# Tuning a minibinder's interface with OARD1

The target was the metazoan ADP-ribose glycohydrolase OARD1.

Target sequence: MASLLNEDPERSRITYVKGDLFACSKTDSLAHCISEDCRMGAGIAVLFKKKFGGVQELLNQQKKSGEVAVLKRDGRYIYYLITKKRASHKPTYENLRKSLEAMKSHCLKNGVTDLSMPRIGCGLDRLQWENVSVIIEEVFEATDIKITVYTL

Starting minibinder sequence: ELSIEELKKLRKQFFSIIGLSFDDDDEENIKYFKKYLKSFKNGDREAFREYFYEASEEQLEKIIELAKQQ

Predicted complex (target, then binder):
Amino acid sequence: MASLLNEDPERSRITYVKGDLFACSKTDSLAHCISEDCRMGAGIAVLFKKKFGGVQELLNQQKKSGEVAVLKRDGRYIYYLITKKRASHKPTYENLRKSLEAMKSHCLKNGVTDLSMPRIGCGLDRLQWENVSVIIEEVFEATDIKITVYTL
Amino acid sequence: ELSIEELKKLRKQFFSIIGLSFDDDDEENIKYFKKYLKSFKNGDREAFREYFYEASEEQLEKIIELAKQQ
């Protein structure tokens, strides 16, 4: 039975989908993490670079760790959470939280209601999804923004 | 340990398996690749998937096998 009565141990605004992130609804805005140098030389960032381009446009925004760079493509936004200074560095939970707050602010100002993303900051960047997902829930708590996380 | 030149060659080989030509010899990209190599050698399949996101299962198996030879 649903645990709506008094037990909601896993209530979450995050929906998980197993599949290709880029097969998401074409009206969803997208998010992923990169470094200040916008190298995008590994992982899913390679696909963002290939699909959306805009490396010089991102560099011109001069965003620092804890901020967000943004491209507008086909009527939606592509968010580049800046979580580390160099491609080879590790992100921090503090900078991830700050970047997520910046993205939230942009979403609210610009009417974004749906975000799709991978398990940001995890894997070889060594942030733990258990902790990242809590940060995402906290940052977006007071909003109606729906977040979908894609895993392969 | 692999030299910088060997790392550049290996990274190009891995990307060529998935049909990408990454001729960018940027030091930061090579440093980042090197960080993944230890996980690759330990058989961390999720690390391979994260680094080579668009690789098919067949392509990933080829990359994993090549990595084990290093």

Every structure and every effect on binding described here was computed, and none was measured.

## The patches around target L47 and L124

The first variant combined the binder mutations E28->F, N29->Q and Y53->H, and the predicted outcome for engagement of the target was a loss. Y53, in a binder loop, had rested against target G43, I44, L47 and L152, while E28 in helix 2 had hydrogen-bonded to target S88. The variant could not be placed reliably on the target. A smaller, more polar histidine may have suited that greasy patch poorly, but the three effects could not be separated.

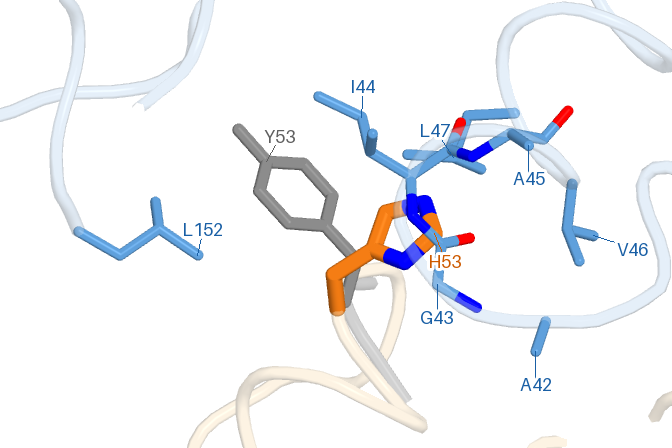
Y53->H laid onto the earlier pose near target G43, I44, L47 and L152, with the old side chain gray, the new one orange and target residues blue. The close-ups each come from a single predicted structure, whose polar contacts are dashed; a bond that most other predictions lack is treated as absent in the text.

With L20->I, Y36->H and E50->D engineered into the binder, the target was predicted to find it a tighter partner. Loop residue L20 had only grazed target V46 and K50, whereas the branched I20 packed against V46 and L47. Binder H36 kept the contact with target L124, and D50 lay against G123 and L124 without the backbone hydrogen bond that E50 had made.

Elsewhere, binder F15 gained contact with target V46, and Y51 hydrogen-bonded to the backbone of target G41. Binder E28 left target R86, S88 and the like-charged D37 for R39. Better nonpolar packing plausibly contributed, and all three mutations entered the running best.

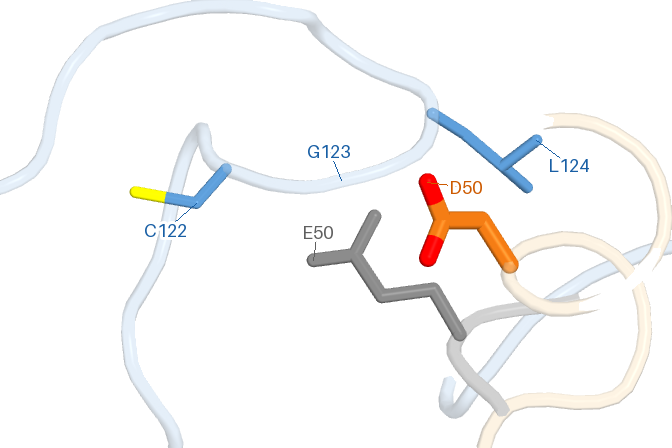
E50->D beside target C122, G123 and L124.

## Around target R39

As for N29->E, the binder was predicted to hold the target far more loosely. N29, in helix 2, had leaned on target R39, and the variant had no dependable bound position. A glutamate near an arginine might suggest a salt bridge, but opposite charges also need suitable geometry, which this version of the binder may not have offered.

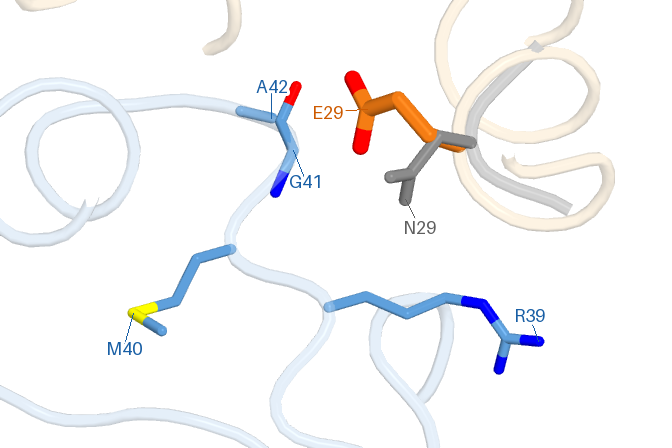
N29->E laid onto the earlier pose, with target R39, M40, G41 and A42.

The computed outcome of D26->E was a loss of engagement. Binder loop residue D26 had formed a salt bridge with target R39, whereas E26 still touched the arginine but no longer paired with it. Because the charge was unchanged, the likely cause was the extra methylene carrying the carboxylate out of position.

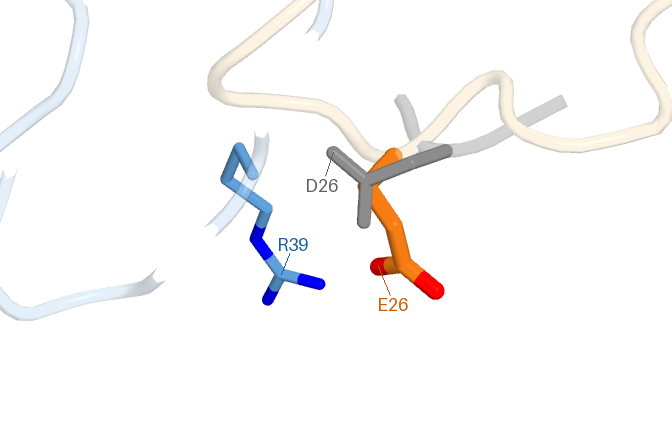
D26->E beside target R39.

With N29->Y built in, the target was expected to find the binder a much looser partner. The small amide had sat against target R39, and no trustworthy complex emerged with tyrosine. The bulky ring may have been hard to accommodate in these surroundings, though there were no new contacts to confirm it.

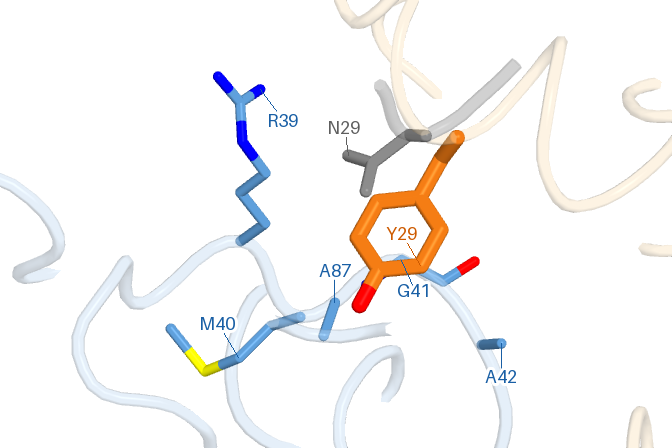
N29->Y with target R39, G41, A42 and A87.

For N29->D, Y32->F and D50->E together, the prediction was far looser binding. In the running best, N29 touched target R39, Y32 in helix 2 lay on target A42 and S88, and D50 met target G123 and L124. Each mutation looked conservative, yet together they added a charge, removed a hydroxyl and lengthened a side chain. The binder's placement became uncertain, and no single cause could be identified.

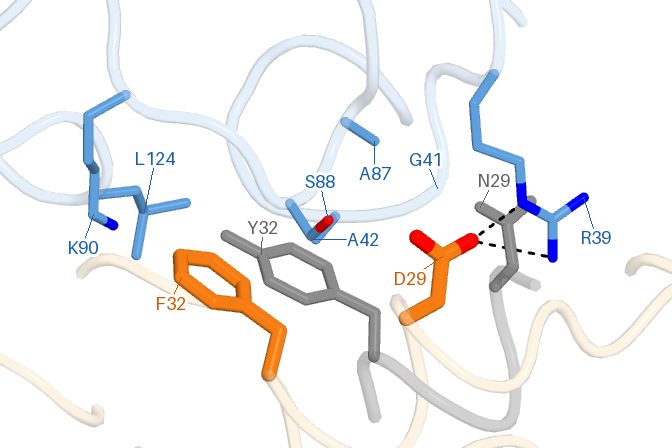
Y32->F and N29->D near target R39, A42, A87 and S88.

The modelled outcome of E28->Q was essentially no change in engagement. Both side chains reached from helix 2 to rest on target R39, which suggested that this contact did not depend on a negative charge. The running best kept E28.

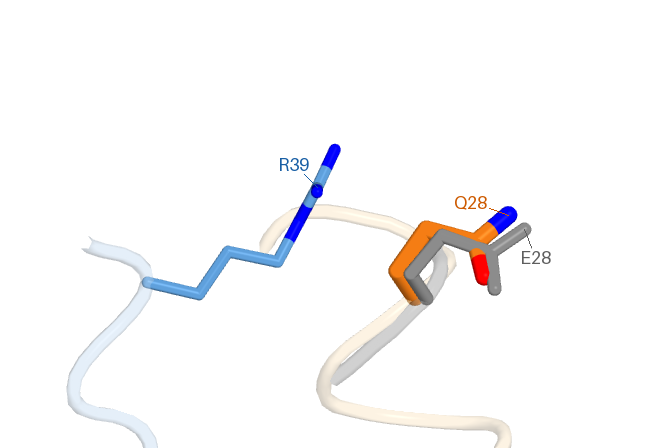
E28->Q beside target R39.

## The loops flanking the target's V46 helix

Given D24->R, Y32->T, D50->K and Y53->T, the binder was predicted to be a far looser partner. Binder D24 had made a salt bridge with target K49, which an arginine would tend to repel, and the charge beside target G123 and L124 was also reversed. Small threonines replaced the rings that had covered target A42 and S88 (Y32) and G43, I44 and L152 (Y53). Any of these changes could explain why no convincing complex formed.

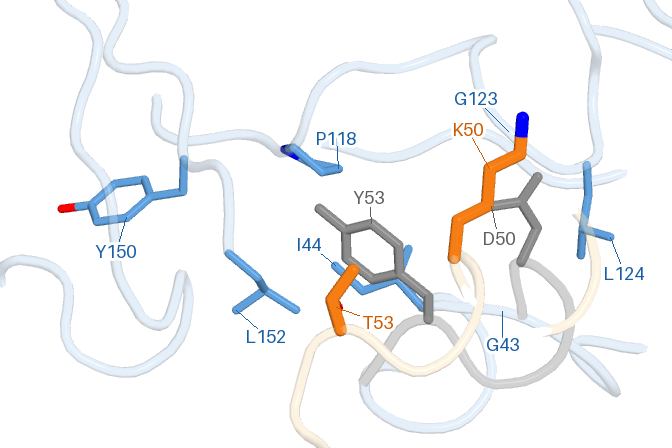
Y53->T and D50->K laid onto the earlier pose, near target I44, G123, L124 and L152.

In the case of I20->W, modelled binding was much looser. The loop isoleucine had fitted against target V46 and L47, and the tryptophan variant found no well-defined position. Both residues are hydrophobic, so size and shape probably mattered: a large, rigid indole needs room that this patch may have lacked.

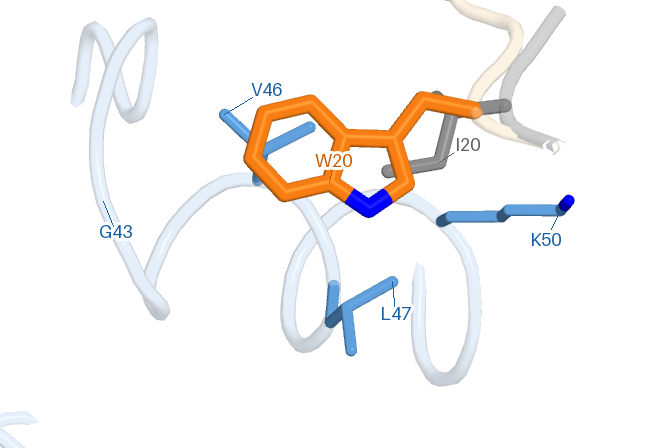
I20->W laid onto the earlier pose, with target G43, V46, L47 and K50.

The predicted outcome of F22->Q was an improvement in engagement. Binder loop residue F22 had made no lasting contact, and Q22 only brushed target G41, V46 and K49. Binder D26 lost its packing against target R39 but kept the salt bridge. These contacts did not explain the gain, although a polar amide may have suited the interface rim better than an idle ring. Q22 was carried forward.

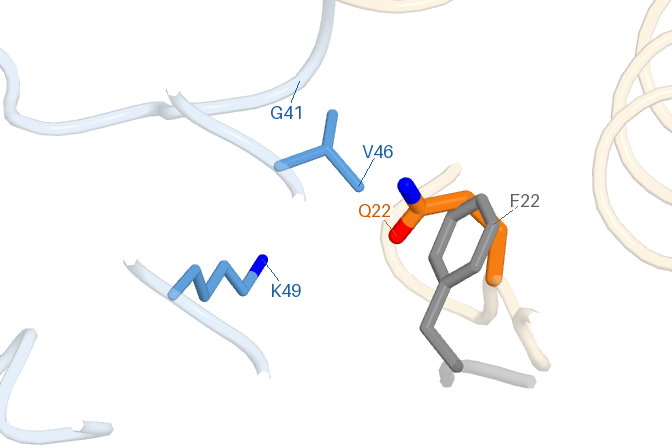
F22->Q near target G41, V46 and K49.

## Helix 2 and the loop around target G41

With N29->E, S56->T and Q70->N introduced, the target was predicted to find the binder a much looser partner. N29 had by then only skimmed target R39 and G41, and binder loop residues S56 and Q70 had no consistent contacts. The variant could not be positioned with confidence, and such sparse contacts offered no explanation.

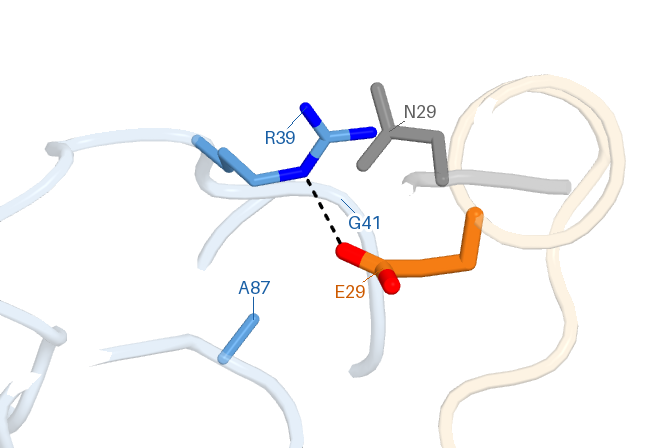
N29->E with target R39, G41 and A87.

As for E1->M, I4->F, N29->E and E54->G, the binder was predicted to hold the target far more tightly. E29 packed against target G41, which N29 had hardly reached. Loop residue E54 had touched target L47 but also sat near the like-charged target D20. G54 merely grazed target L152, and its neighbour Y53 gained contact with L47. Binder positions 1 and 4 had no stable contact before or after.

Removing the repulsion and letting Y53 settle was a plausible explanation, though no variant tested E54->G alone. N29->E had accompanied large losses twice, so its effect apparently depended on the surrounding sequence. All four mutations joined the running best.

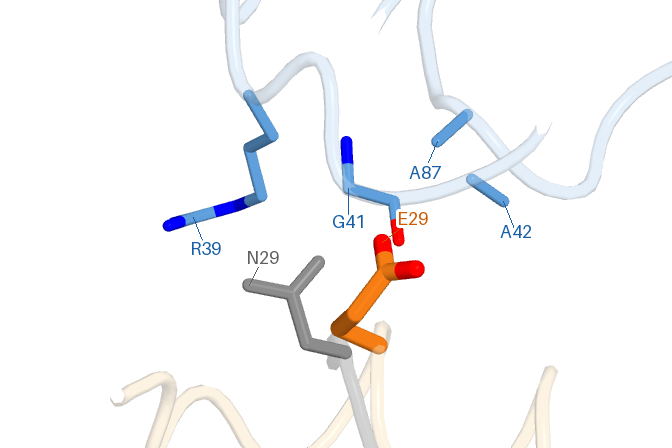
N29->E with target R39, G41, A42 and A87.

The computed outcome of Q22->F, Y32->L and D50->E was a large loss of engagement. In the running best, D50 also formed a salt bridge with target R126; E50 kept the packing on G123 and L124 but lost that bridge. L32 scarcely reached target A42 and A87, where tyrosine had covered A42 and S88. New contacts from binder F22, E28 and E29, to target V46, S88 and R39 respectively, evidently did not compensate.

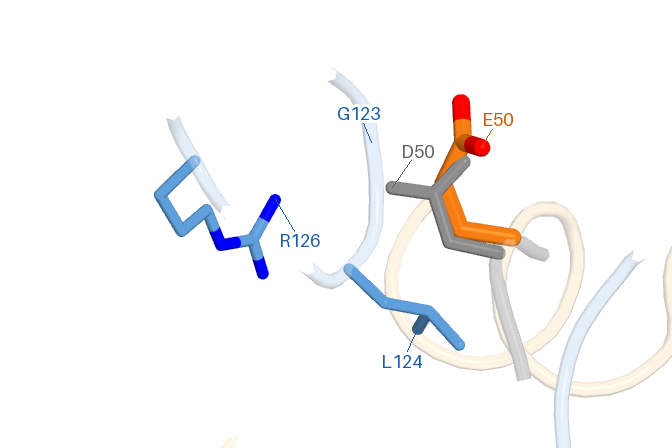
D50->E beside target G123, L124 and R126.

Carrying R11->Q, E29->Y, Y32->K and D50->Q, the binder was expected to be a far looser partner. Q11, in helix 1, lost the arginine's hydrogen bond to the backbone of target G41. K32 traded ring packing for a positive charge near target K84, and neutral Q50 lost the bridge to target R126.

There were gains too. Binder Y29 packed against target G41, A42 and A87, both Y29 and Q22 hydrogen-bonded to the G41 backbone, D24 paired with target R39, and E28 touched target S88. The new contacts seemed to be worth less than those given up.

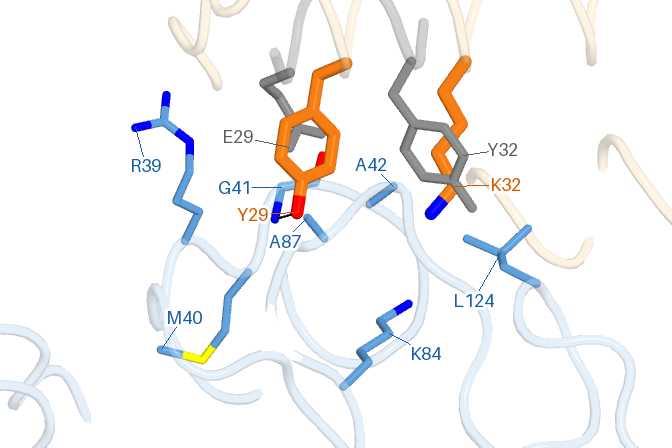
E29->Y and Y32->K near target G41, A42, K84 and A87.

## The binder's D50–Y53 loop and the helices around it

For F15->H, D26->E, H36->W and D50->Y, predicted binding was much looser, with no reliable bound arrangement. F15 in helix 1 had covered target V46, and H36 had lain on target L124; one became more polar and the other much larger. The aspartates that paired with target R39 and R126 were both replaced. D26->E had already been unfavorable alone, but the share of the others remained unknown.

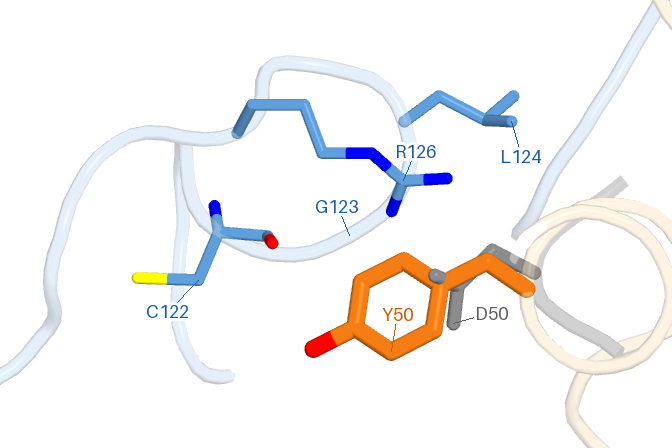
D50->Y laid onto the earlier pose, with target C122, G123, L124 and R126.

The modelled outcome of R11->D, Q22->F, E29->R and Y51->F was a large loss of engagement. F51 preserved the tyrosine's packing on target A42 and its backbone-to-backbone hydrogen bond with G43, neither of which requires a hydroxyl. R29 still touched target G41, and F22 met target V46. The clearest casualty was the hydrogen bond from R11 to the target's G41 backbone, which the short, acidic aspartate did not replace. Undoing the favorable F22->Q or reversing the charge at position 29 may also have contributed.

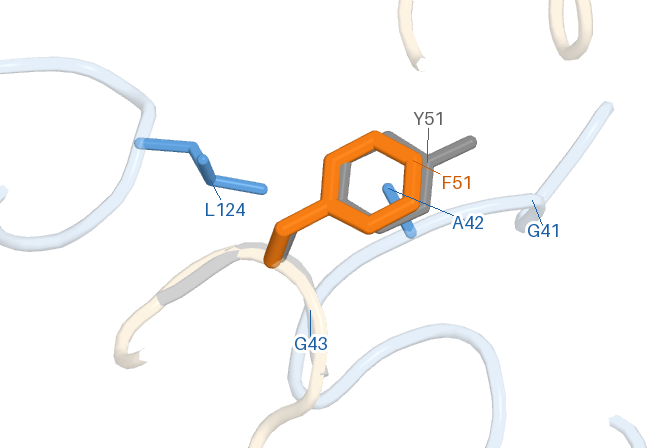
Y51->F with target G41, A42, G43 and L124.

With I20->W, Y51->I and Y53->V engineered in, the target was predicted to find the binder a much looser partner. No credible complex was obtained. I20->W, beside target V46 and L47, had already been damaging alone. Smaller, branched side chains may have added to the damage by uncovering target A42 beneath Y51 and the G43, I44, L47 and L152 patch beneath Y53.

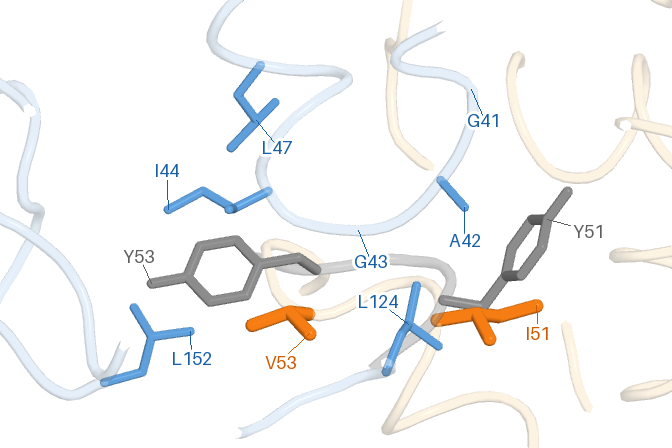
Y53->V and Y51->I laid onto the earlier pose, near target A42, G43, I44, L47 and L152.

In the case of R11->H, H36->Y and D50->E, computed binding was far looser. Y36 lay on target L124 as histidine had, but H11 lost the hydrogen bond to target G41 and E50 lost the salt bridge with target R126. A new bridge between binder E29 and target K49 did not make up the difference. This again suggested that side-chain reach mattered at positions 11 and 50.

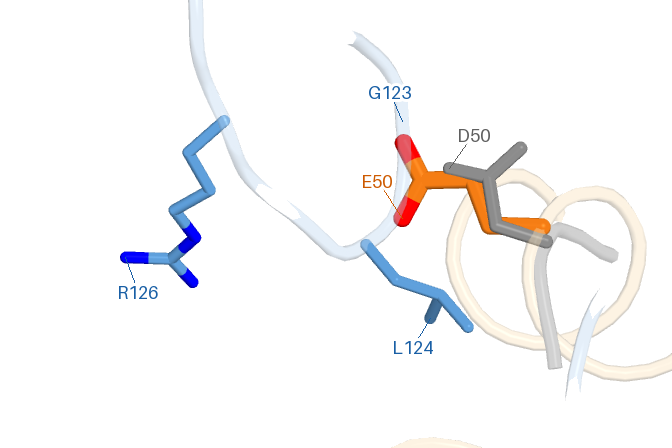
D50->E with target G123, L124 and R126.

The predicted outcome of S39->G was a large loss of engagement. Neither residue at this position in binder helix 2 made a persistent target contact, yet the bridge from D50 to target R126 disappeared. Glycine makes a backbone more flexible and tends to destabilize helices, so the mutation may have loosened the scaffold that positioned the loop.

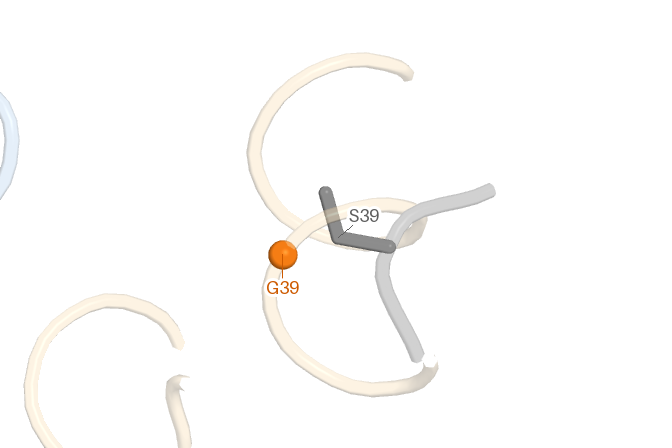
S39->G in the binder, with no target residue close enough to be drawn.

## The interface as a whole

The best design overall carried E1->M, I4->F, L20->I, F22->Q, N29->E, Y36->H, E50->D and E54->G. It was predicted to engage OARD1 far better than the starting binder, through a confidently modelled interface.

Final sequence: MLSFEELKKLRKQFFSIIGISQDDDDEEEIKYFKKHLKSFKNGDREAFRDYFYGASEEQLEKIIELAKQQ

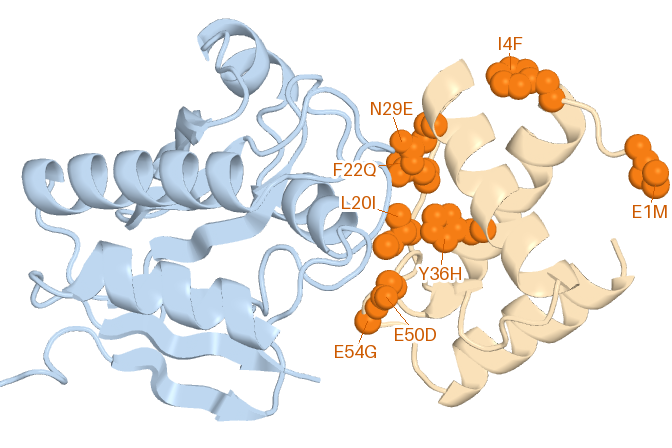
The whole final complex, with the target pale blue, the binder pale orange and the side chains that differ from the start as orange spheres.

The predictions favored well-fitted nonpolar cover for the target's A42–L47 stretch. Binder F15 and a compact I20 covered target V46, with I20 also reaching L47. Aromatic Y32 and Y51 lay on target A42, and Y53 spanned G43, I44, L47 and L152, although none of these rings was mutated alone. At binder position 36, either histidine or tyrosine could cover target L124.

They also favored precisely placed polar groups. The long R11 side chain bonded to the backbone of target G41, and the Y51 backbone paired with target G43. Short aspartates at binder positions 26 and 50 made salt bridges to target R39 and R126 that glutamates did not. At the rim, glutamine was preferred to phenylalanine at position 22, position 28 accepted either glutamate or glutamine, and the best design had no acid at position 54, near target D20.

The predictions argued against tryptophan at binder position 20, glycine at position 39 in helix 2, and combinations that shrank the interface tyrosines or replaced R11 or D50. Position 29 called for particular care, because glutamate there accompanied a predicted gain in only one combination of mutations.